Student: The target is an IPT/TIG domain-containing protein.

Target sequence: MANVSAYRFVGPTTAITVTGTSSTSVTITPNGNDQVNFCGFLNTSANPVAITIAPAIAGTTTTAAAAVLPTGGNSSQSFVLGVSMSQPTVIAVPPSFAITAIGTAGTTLYVLPMVDQN

Starting minibinder: DDNYEEVNVVVAVNKQGSSSKSSTAFLPRAFFKDGKQIKAEQENVEVNKSKPMSFTKTYKLKIKKAKSEAELVEEARKEAIKLALEEIKNQ

This is the structural model for those sequences.
């Protein structure tokens, strides 16, 4: 089938422990093969997860801002993921970035470095 | 000079392609003073571009000294986003 967009995993999957407070910032870096242009984010739990990203560069320690899960009537800059996901949400990301996440205790967020197959 | 501070702003621009004339770009960024991060934030911005884009740049900015760190960040943000948007237009 021509013109089907597909993503290829290009590095290890990182598991982030999610609680009711924003997680410690974690840096996601390429595995040394190719520049990461996309990343999948997977929340298999029944509870929402919000994430915050900041670009990471060599020679400087970058920390993503604290993630904030918006609640009724409020907003935040955090990106909110679906629940009980069977496939990751894939977004274009910097090739190296820091990430924080917030949600509910007992939740694991999976971060999957990817590249566009095309 | 002694009335200015250097603020380095790392801005990433990340945008998928779109069939529309405009689309949403993801602009995460981090602000540094004296080698230390003073702020990180992210934003989605509508841009008049349909093609995919991905670049990260560090803008070394001289910002007039401010009464607060928040004011310093605000001025650096304005200048950094202006420069990033100009780059998006030129791409």
């Amino acid at each position: 089938m021509a013109n089907v967009s597909a993503y290829r995993f290009v590095g290890p999957t990182t598991a982030i422990t999610v609680t009711g407070t924003s997680s410690t910032s974690v840096t996601i870096t390429p595995n040394g093969n190719d520049q990461v242009n996309f990343c999948g984010f997977l929340n298999t739990s029944a509870n929402p997860v919000a994430i915050t990203i900041a670009p990471a560069i060599a020679g400087t320690t970058t920390t993503a801002a604290a993630a904030v899960l918006p609640t009724g009537g409020n907003s935040s800059q955090s990106f909110v993921l679906g629940v009980s996901m069977s496939q990751p949400t894939v977004i274009a990301v910097p090739p190296s970035f820091a990430i924080t996440a917030i949600g509910t205790a007992g939740t694991t967020l999976y971060v999957l470095p990817m590249v566009d197959q095309n | 000079d002694d009335n200015y501070e250097e603020v380095n702003v790392v801005v990433a621009v990340n945008k998928q392609g779109s069939s529309s004339k405009s689309s949403t770009a993801f602009l995460p960024r981090a602000f540094f003073k004296d080698g230390k991060q003073i702020k990180a934030e992210q934003e989605n911005v509508e841009v008049n571009k349909s093609k995919p884009m991905s670049f990260t740049k560090t803008y070394k900015l001289k910002i007039k000294k401010a009464k607060s760190e928040a004011e310093l960040v605000e001025e650096a943000r304005k200048e950094a986003i202006k420069l990033a948007l100009e780059e998006i237009k030129n791409q």

Tutor: Every structure and binding effect here is predicted from computer models of the interface, not measured.

Student: The first design makes two swaps in the binder's first strand, Ala12Ile and Asn14Tyr. Ala12 rests on target Pro55 and Pro94, and Asn14 on target Ala92, Val93 and Pro94. What happens?

Tutor: Predicted affinity rises sharply, making this the current lead. Ile12 keeps both prolines, Tyr14 reaches target Phe79, Thr89 and Ile91, and binder Ser54 gains a hydrogen bond to the backbone of target Ala92. Larger side chains probably cover this hydrophobic surface better, though neither swap can be credited alone.

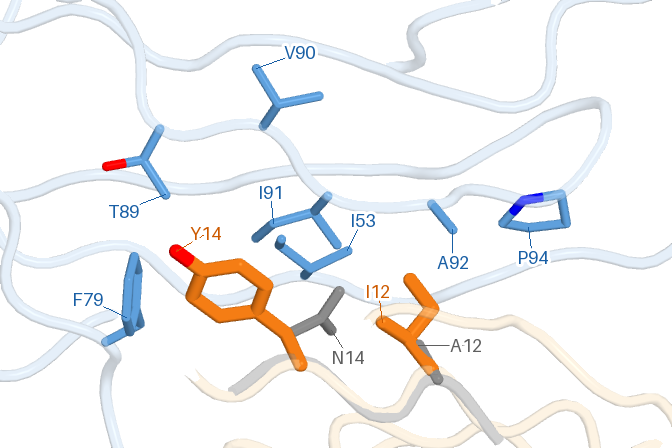
Ala12Ile and Asn14Tyr near target Phe79, Thr89, Ile91 and Pro94, with old side chains gray, new ones orange and target residues blue. Here and below, any dashes link polar atoms that lie close in one sampled model; the text follows the consensus of the predictions, so the two can differ.

Student: What about Phe26Asp with Arg29His? In the second strand, Phe26 lies against target Ile53 and Phe79, while Arg29 grazes target Pro55.

Tutor: Predicted binding is greatly reduced, and the model finds no reliable placement for the binder. Aspartate probably makes a poor neighbour for these nonpolar residues.

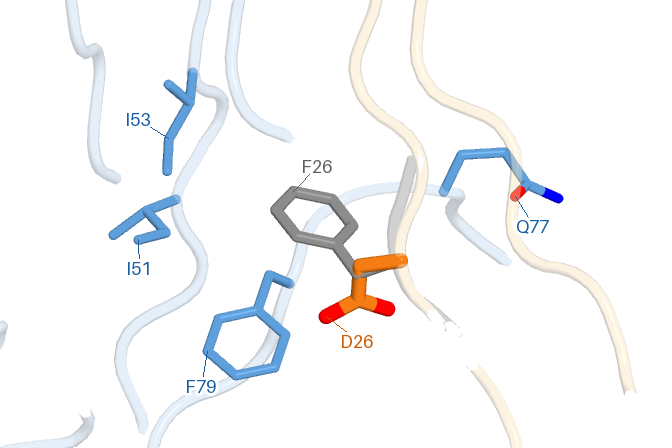
Phe26Asp near target Ile53 and Phe79.

Student: And Val10Phe with Phe32Glu? Val10 touches target Pro55, Ile57 and Pro94; Phe32 covers target Ala56, Ile57 and Thr60.

Tutor: The modelled interface deteriorates badly, leaving the new contacts uncertain. Phenylalanine may crowd valine's space, and glutamate puts charge where a ring covered nonpolar atoms.

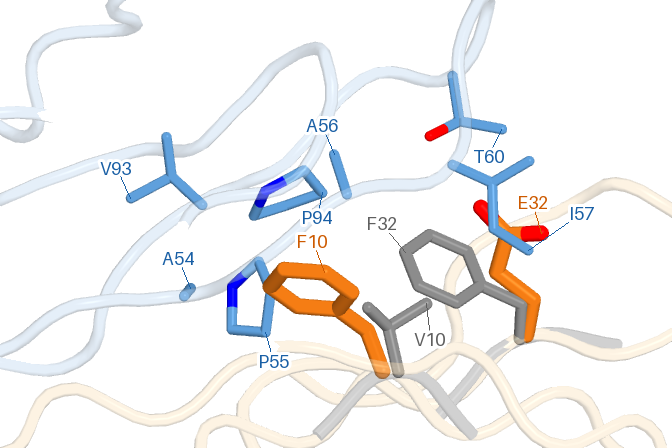
Val10Phe and Phe32Glu near target Pro55, Ala56, Ile57 and Thr60.

Student: Suppose we take Ile12Glu and Arg29Ser. Ile12 sits on target Pro55 and Pro94, and Arg29 brushes the first of these.

Tutor: This design is predicted to bind far more weakly, with no dependable arrangement. Proline rings cannot compensate a buried charge, so glutamate is the likelier cause.

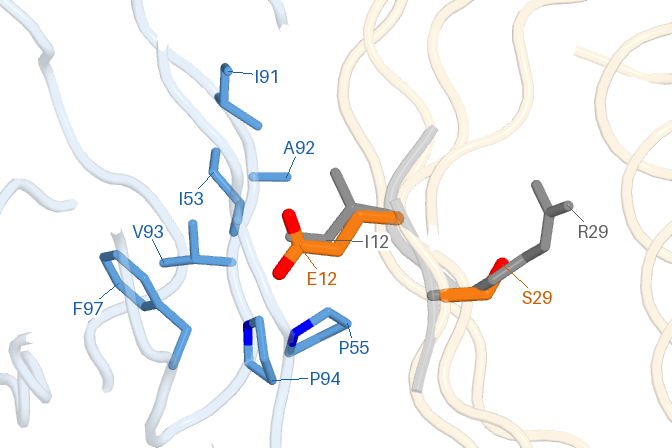
Ile12Glu and Arg29Ser near target Pro55 and Pro94.

Student: How do Phe32Val and Gln42Leu fare? Phe32 covers target Ala56, Ile57 and Thr60. Gln42, in the third strand, touches target Thr52 and Gln77 and hydrogen-bonds to the latter's backbone.

Tutor: Predicted affinity falls steeply, and the binder's position is unresolved. Valine lacks the ring's reach and leucine's side chain cannot hydrogen-bond; either could matter.

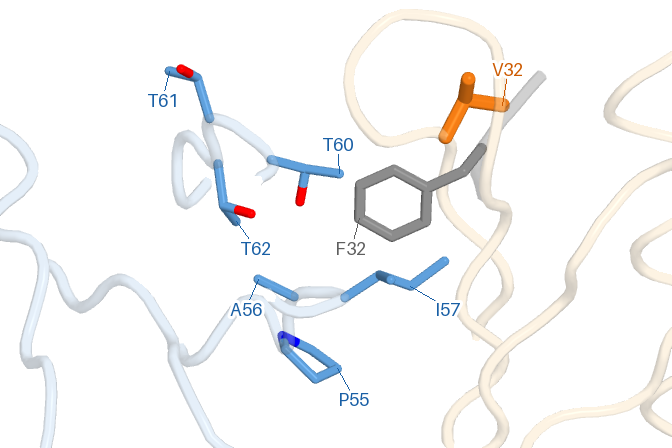
Phe32Val near target Ala56, Ile57 and Thr60.

Student: What of Gln37Gly with Gln42Phe? Gln37 touches target Thr62 and bonds to the backbone of target Thr63, while Gln42 meets target Thr52 and Gln77.

Tutor: Predicted binding is much reduced, without a trustworthy complex to inspect. Both swaps remove hydrogen-bonding side chains, and glycine may also loosen the strand.

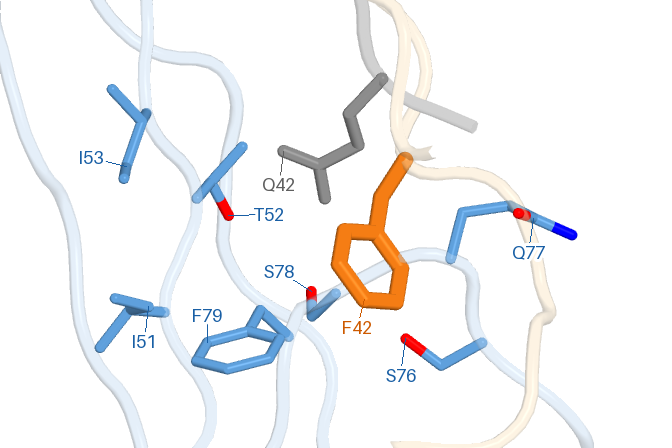
Gln42Phe near target Thr52 and Gln77.

Student: Then Ile12Met and Phe26Leu? Ile12 contacts target Pro55 and Pro94, and Phe26 target Ile53 and Phe79.

Tutor: The modelled interface deteriorates severely, and no clear docking emerges. Both replacements are hydrophobic, so shape probably matters too: methionine is more flexible than isoleucine, and leucine lacks a flat aromatic face.

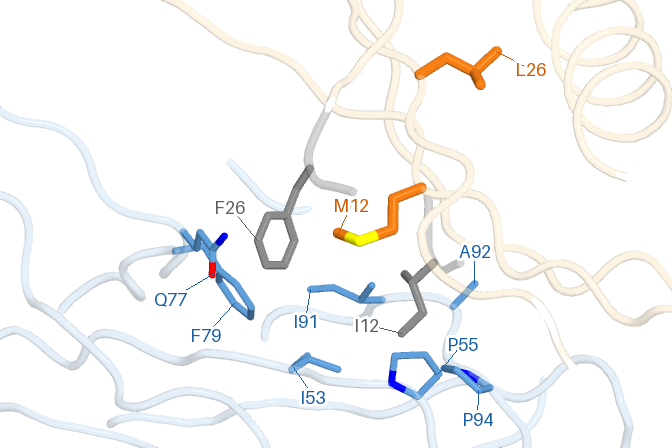
Ile12Met and Phe26Leu near target Ile53, Pro55, Phe79 and Pro94.

Student: What does Ala84Val do? Ala84 is in the binder's helix and has no consistent contact with the target.

Tutor: Predicted binding is improved, and this becomes the current lead. Val84 makes no lasting contact either, though binder Thr56 shifts from target Pro94 to Ala92. Valine may adjust the binder's internal packing, but the contacts do not explain the gain.

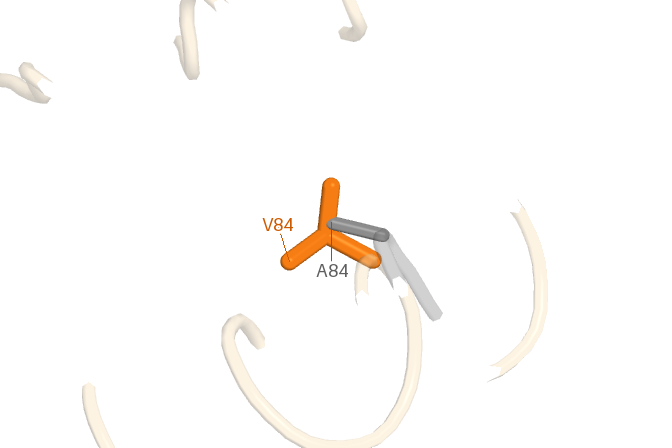
Ala84Val, with no target residue close enough to draw.

Student: And Gln42Thr? Gln42 now hydrogen-bonds to target Thr52 and leans on both it and target Gln77.

Tutor: Predicted binding is essentially unchanged, so the current lead stays. Thr42 touches both residues without that bond, and binder Asn44 picks up contact with target Gln77. The retained packing may be enough.

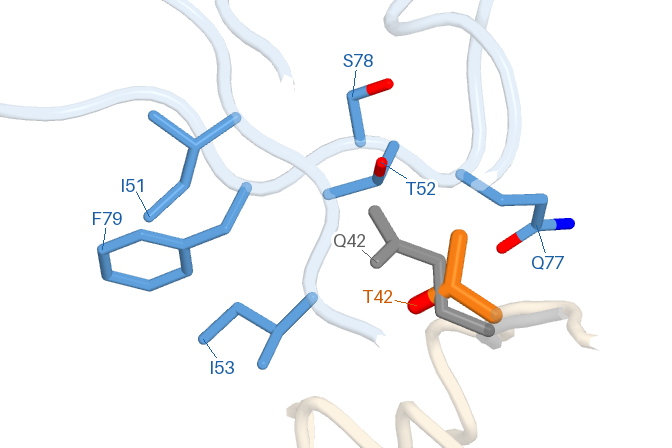
Gln42Thr near target Thr52 and Gln77.

Student: How about Asn8Val with Glu41Lys? Asn8 rests against target Ile57, and Glu41 only skims target Ile53.

Tutor: Predicted affinity falls a long way, and the binding geometry becomes uncertain. The old contacts offer no clear reason, since valine should suit an isoleucine neighbour. The charge reversal might disturb the binder itself.

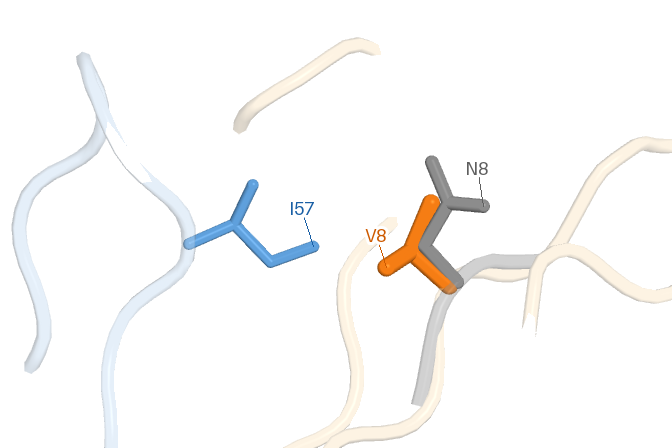
Asn8Val near target Ile57.

Student: What follows from Phe32Asn and Thr56Tyr? Phe32 covers target Ala56, Ile57 and Thr60; Thr56, in the fourth strand, meets target Ala92 and Val93.

Tutor: The design is predicted to bind much more weakly and cannot be placed reliably. Asparagine gives up the broad nonpolar face, as glutamate and valine do, and tyrosine may be too bulky for threonine's spot.

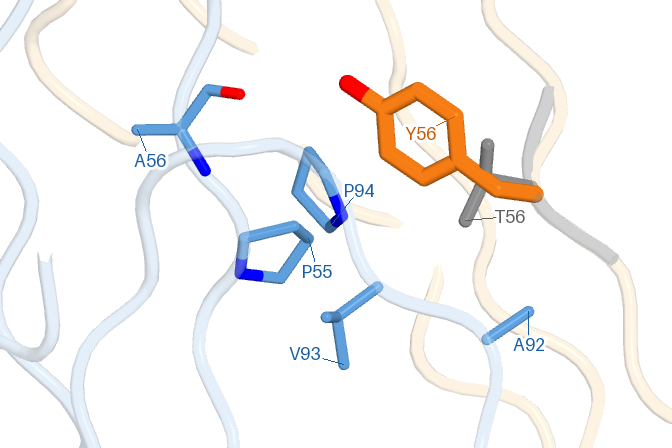
Thr56Tyr near target Ala92 and Val93.

Student: And Gly35Ser with Gln42Ser? Gly35, in a loop, lightly touches target Thr60, while Gln42 bonds to target Thr52 and contacts target Gln77.

Tutor: Predicted binding is heavily reduced, with no settled orientation. Serine lacks the methyl group that may let threonine serve at 42, and the loop may need glycine's backbone freedom.

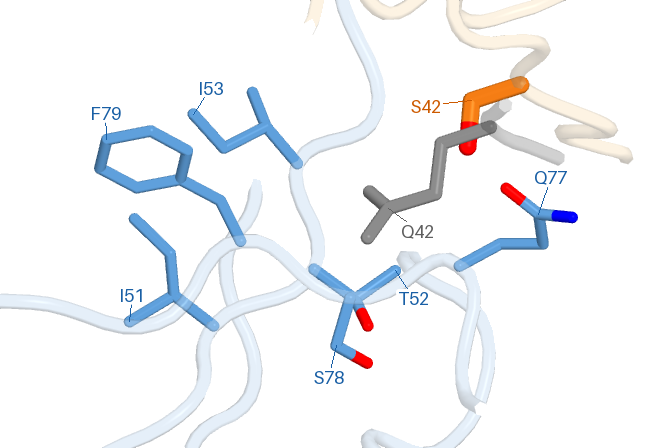
Gln42Ser near target Thr52 and Gln77.

Student: Consider Ala40Ser and Glu43Asp. Ala40 brushes target Ala54, Thr63 and Ala65, and Glu43 brushes target Gln77.

Tutor: Predicted affinity rises, and both swaps join the current lead. Their own contacts stay faint, extending to target Ile53 for Ser40 and target Ser76 for Asp43. Binder Asn44 moves its hydrogen bonds from target Gln77 to Ser76, including one between backbones, and binder Gln42 stops packing against Gln77. The third strand may sit better, though the swaps' roles cannot be separated.

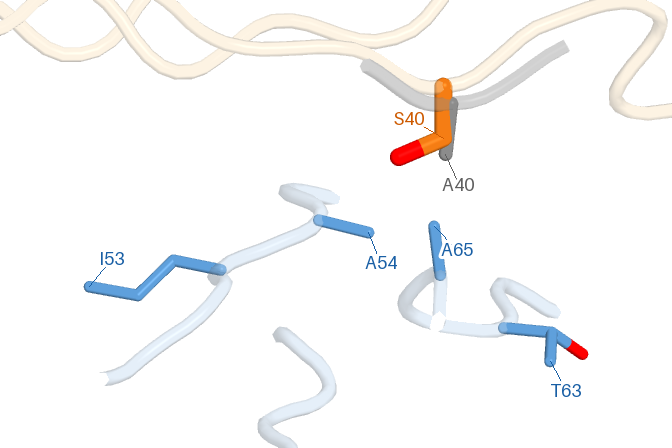
Ala40Ser near target Ile53, Ala54, Thr63 and Ala65.

Student: What about Phe26Asn with Gln42Ser? Phe26 lies on target Phe79. Gln42 now bonds to the backbones of target Ile51, Ile53 and Gln77, and touches target Thr52.

Tutor: The modelled interface deteriorates greatly. Asn26 only grazes target Gln77 and Phe79, Ser42 holds only Gln77, and binder Asn44 loses its bonds to target Ser76 and Ser78. Losing both aromatic packing and these bonds probably explains it.

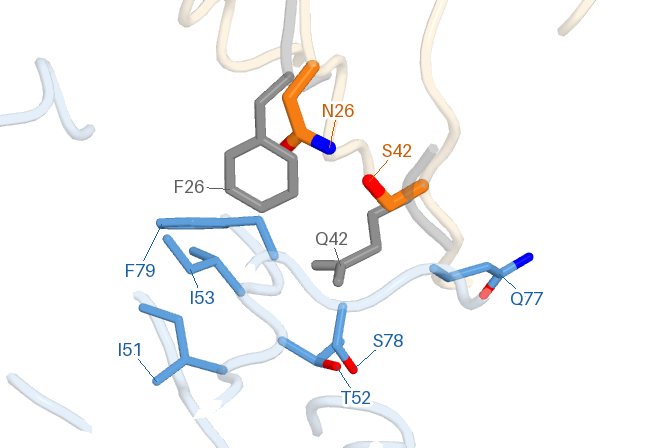
Phe26Asn and Gln42Ser near target Ile51, Ile53, Gln77 and Phe79.

Student: And Val10Thr with Arg29Asn? Val10 sits against target Pro55 and Ile57, while Arg29 skims target Ile53 and Pro55.

Tutor: Predicted affinity falls sharply, leaving no credible placement. Threonine matches valine's shape but brings a hydroxyl to a nonpolar patch. Still, every design replacing Arg29 fares badly, so it may matter despite its faint contacts.

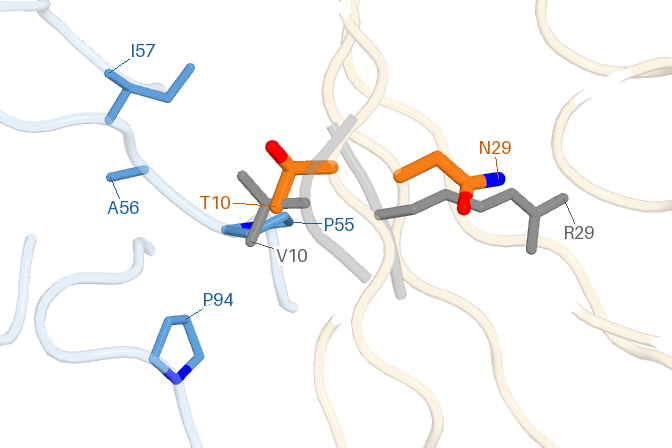
Val10Thr and Arg29Asn near target Pro55 and Ile57.

Student: What does Gln37His give? Gln37 touches target Thr62 and hydrogen-bonds to it and to the backbone of target Thr63.

Tutor: Predicted binding is about the same, and the swap is not kept. His37 retains the Thr62 bond and rests on both threonines. Binder Ser40 meets target Ala54 and takes over bonding to the Thr63 backbone, which may compensate.

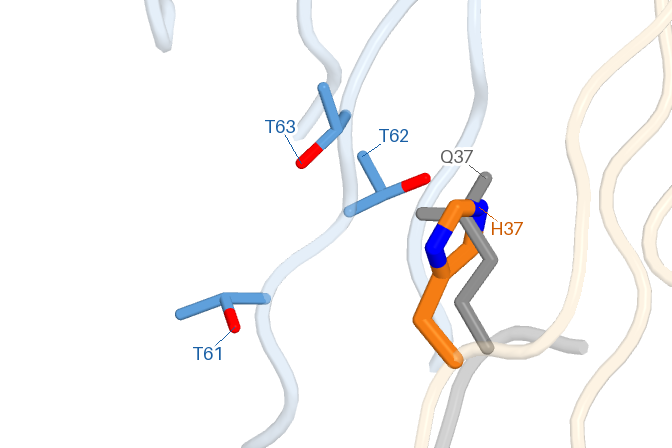
Gln37His near target Thr62 and Thr63.

Student: How do Val10Gln and Ile12Phe fare? Val10 contacts target Pro55 and Ile57, and Ile12 target Pro55 and Pro94.

Tutor: This design is predicted to bind far more weakly, despite added contacts. Gln10 bonds to the backbones of target Ala56 and Ile57, and Phe12 spreads onto target Ala92 and Val93. However, binder Asn8 loses target Ile57, and binder Tyr14 loses target Phe79 and Thr89. The larger side chains may push their strand neighbours out of place.

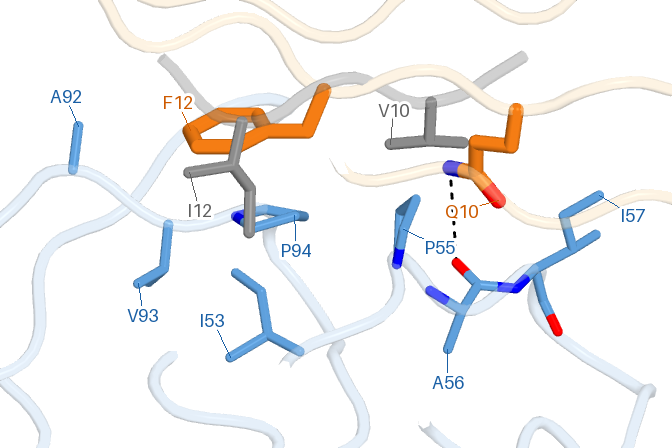
Val10Gln and Ile12Phe near target Pro55, Ile57, Ala92 and Pro94.

Student: Which design is best overall?

Tutor: The one carrying Ala12Ile, Asn14Tyr, Ala40Ser, Glu43Asp and Ala84Val. It is predicted to bind far more tightly than the start, with a confidently modelled interface.

Its sequence: DDNYEEVNVVVIVYKQGSSSKSSTAFLPRAFFKDGKQIKSEQDNVEVNKSKPMSFTKTYKLKIKKAKSEAELVEEARKEAIKLVLEEIKNQ

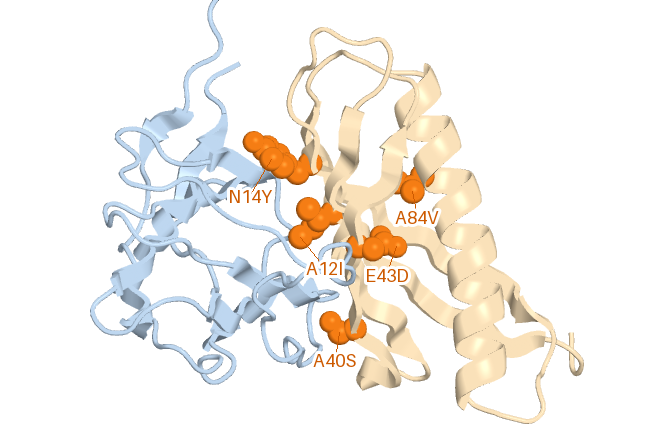
The whole final complex, with the target pale blue, the binder pale orange and side chains that differ from the start as orange spheres.

Student: So what does this target want from a binder?

Tutor: The predictions favor a closely fitted hydrophobic face. Compact, branched Val10 and Ile12 cover target Pro55, Ile57 and Pro94. Aromatic Tyr14 and Phe26 meet target Phe79, and Phe32 covers target Ala56, Ile57 and Thr60.

They also favor polar side chains around that face: glutamine or histidine at 37 for target Thr62 and Thr63, glutamine at 42 for target Thr52 and the nearby backbone (threonine passes in an earlier lead), Asn44 for the backbones of target Ser76 and Ser78, and Ser54 for that of target Ala92. Val84 and the Ser40 and Asp43 pair seem to help indirectly.

They argue against polar or charged groups on the hydrophobic face, bulky rings at 10 or 12, losing the rings at 26 or 32, and serine or large hydrophobic side chains at 42. These warnings all come from paired swaps, so blame on any one position remains an inference.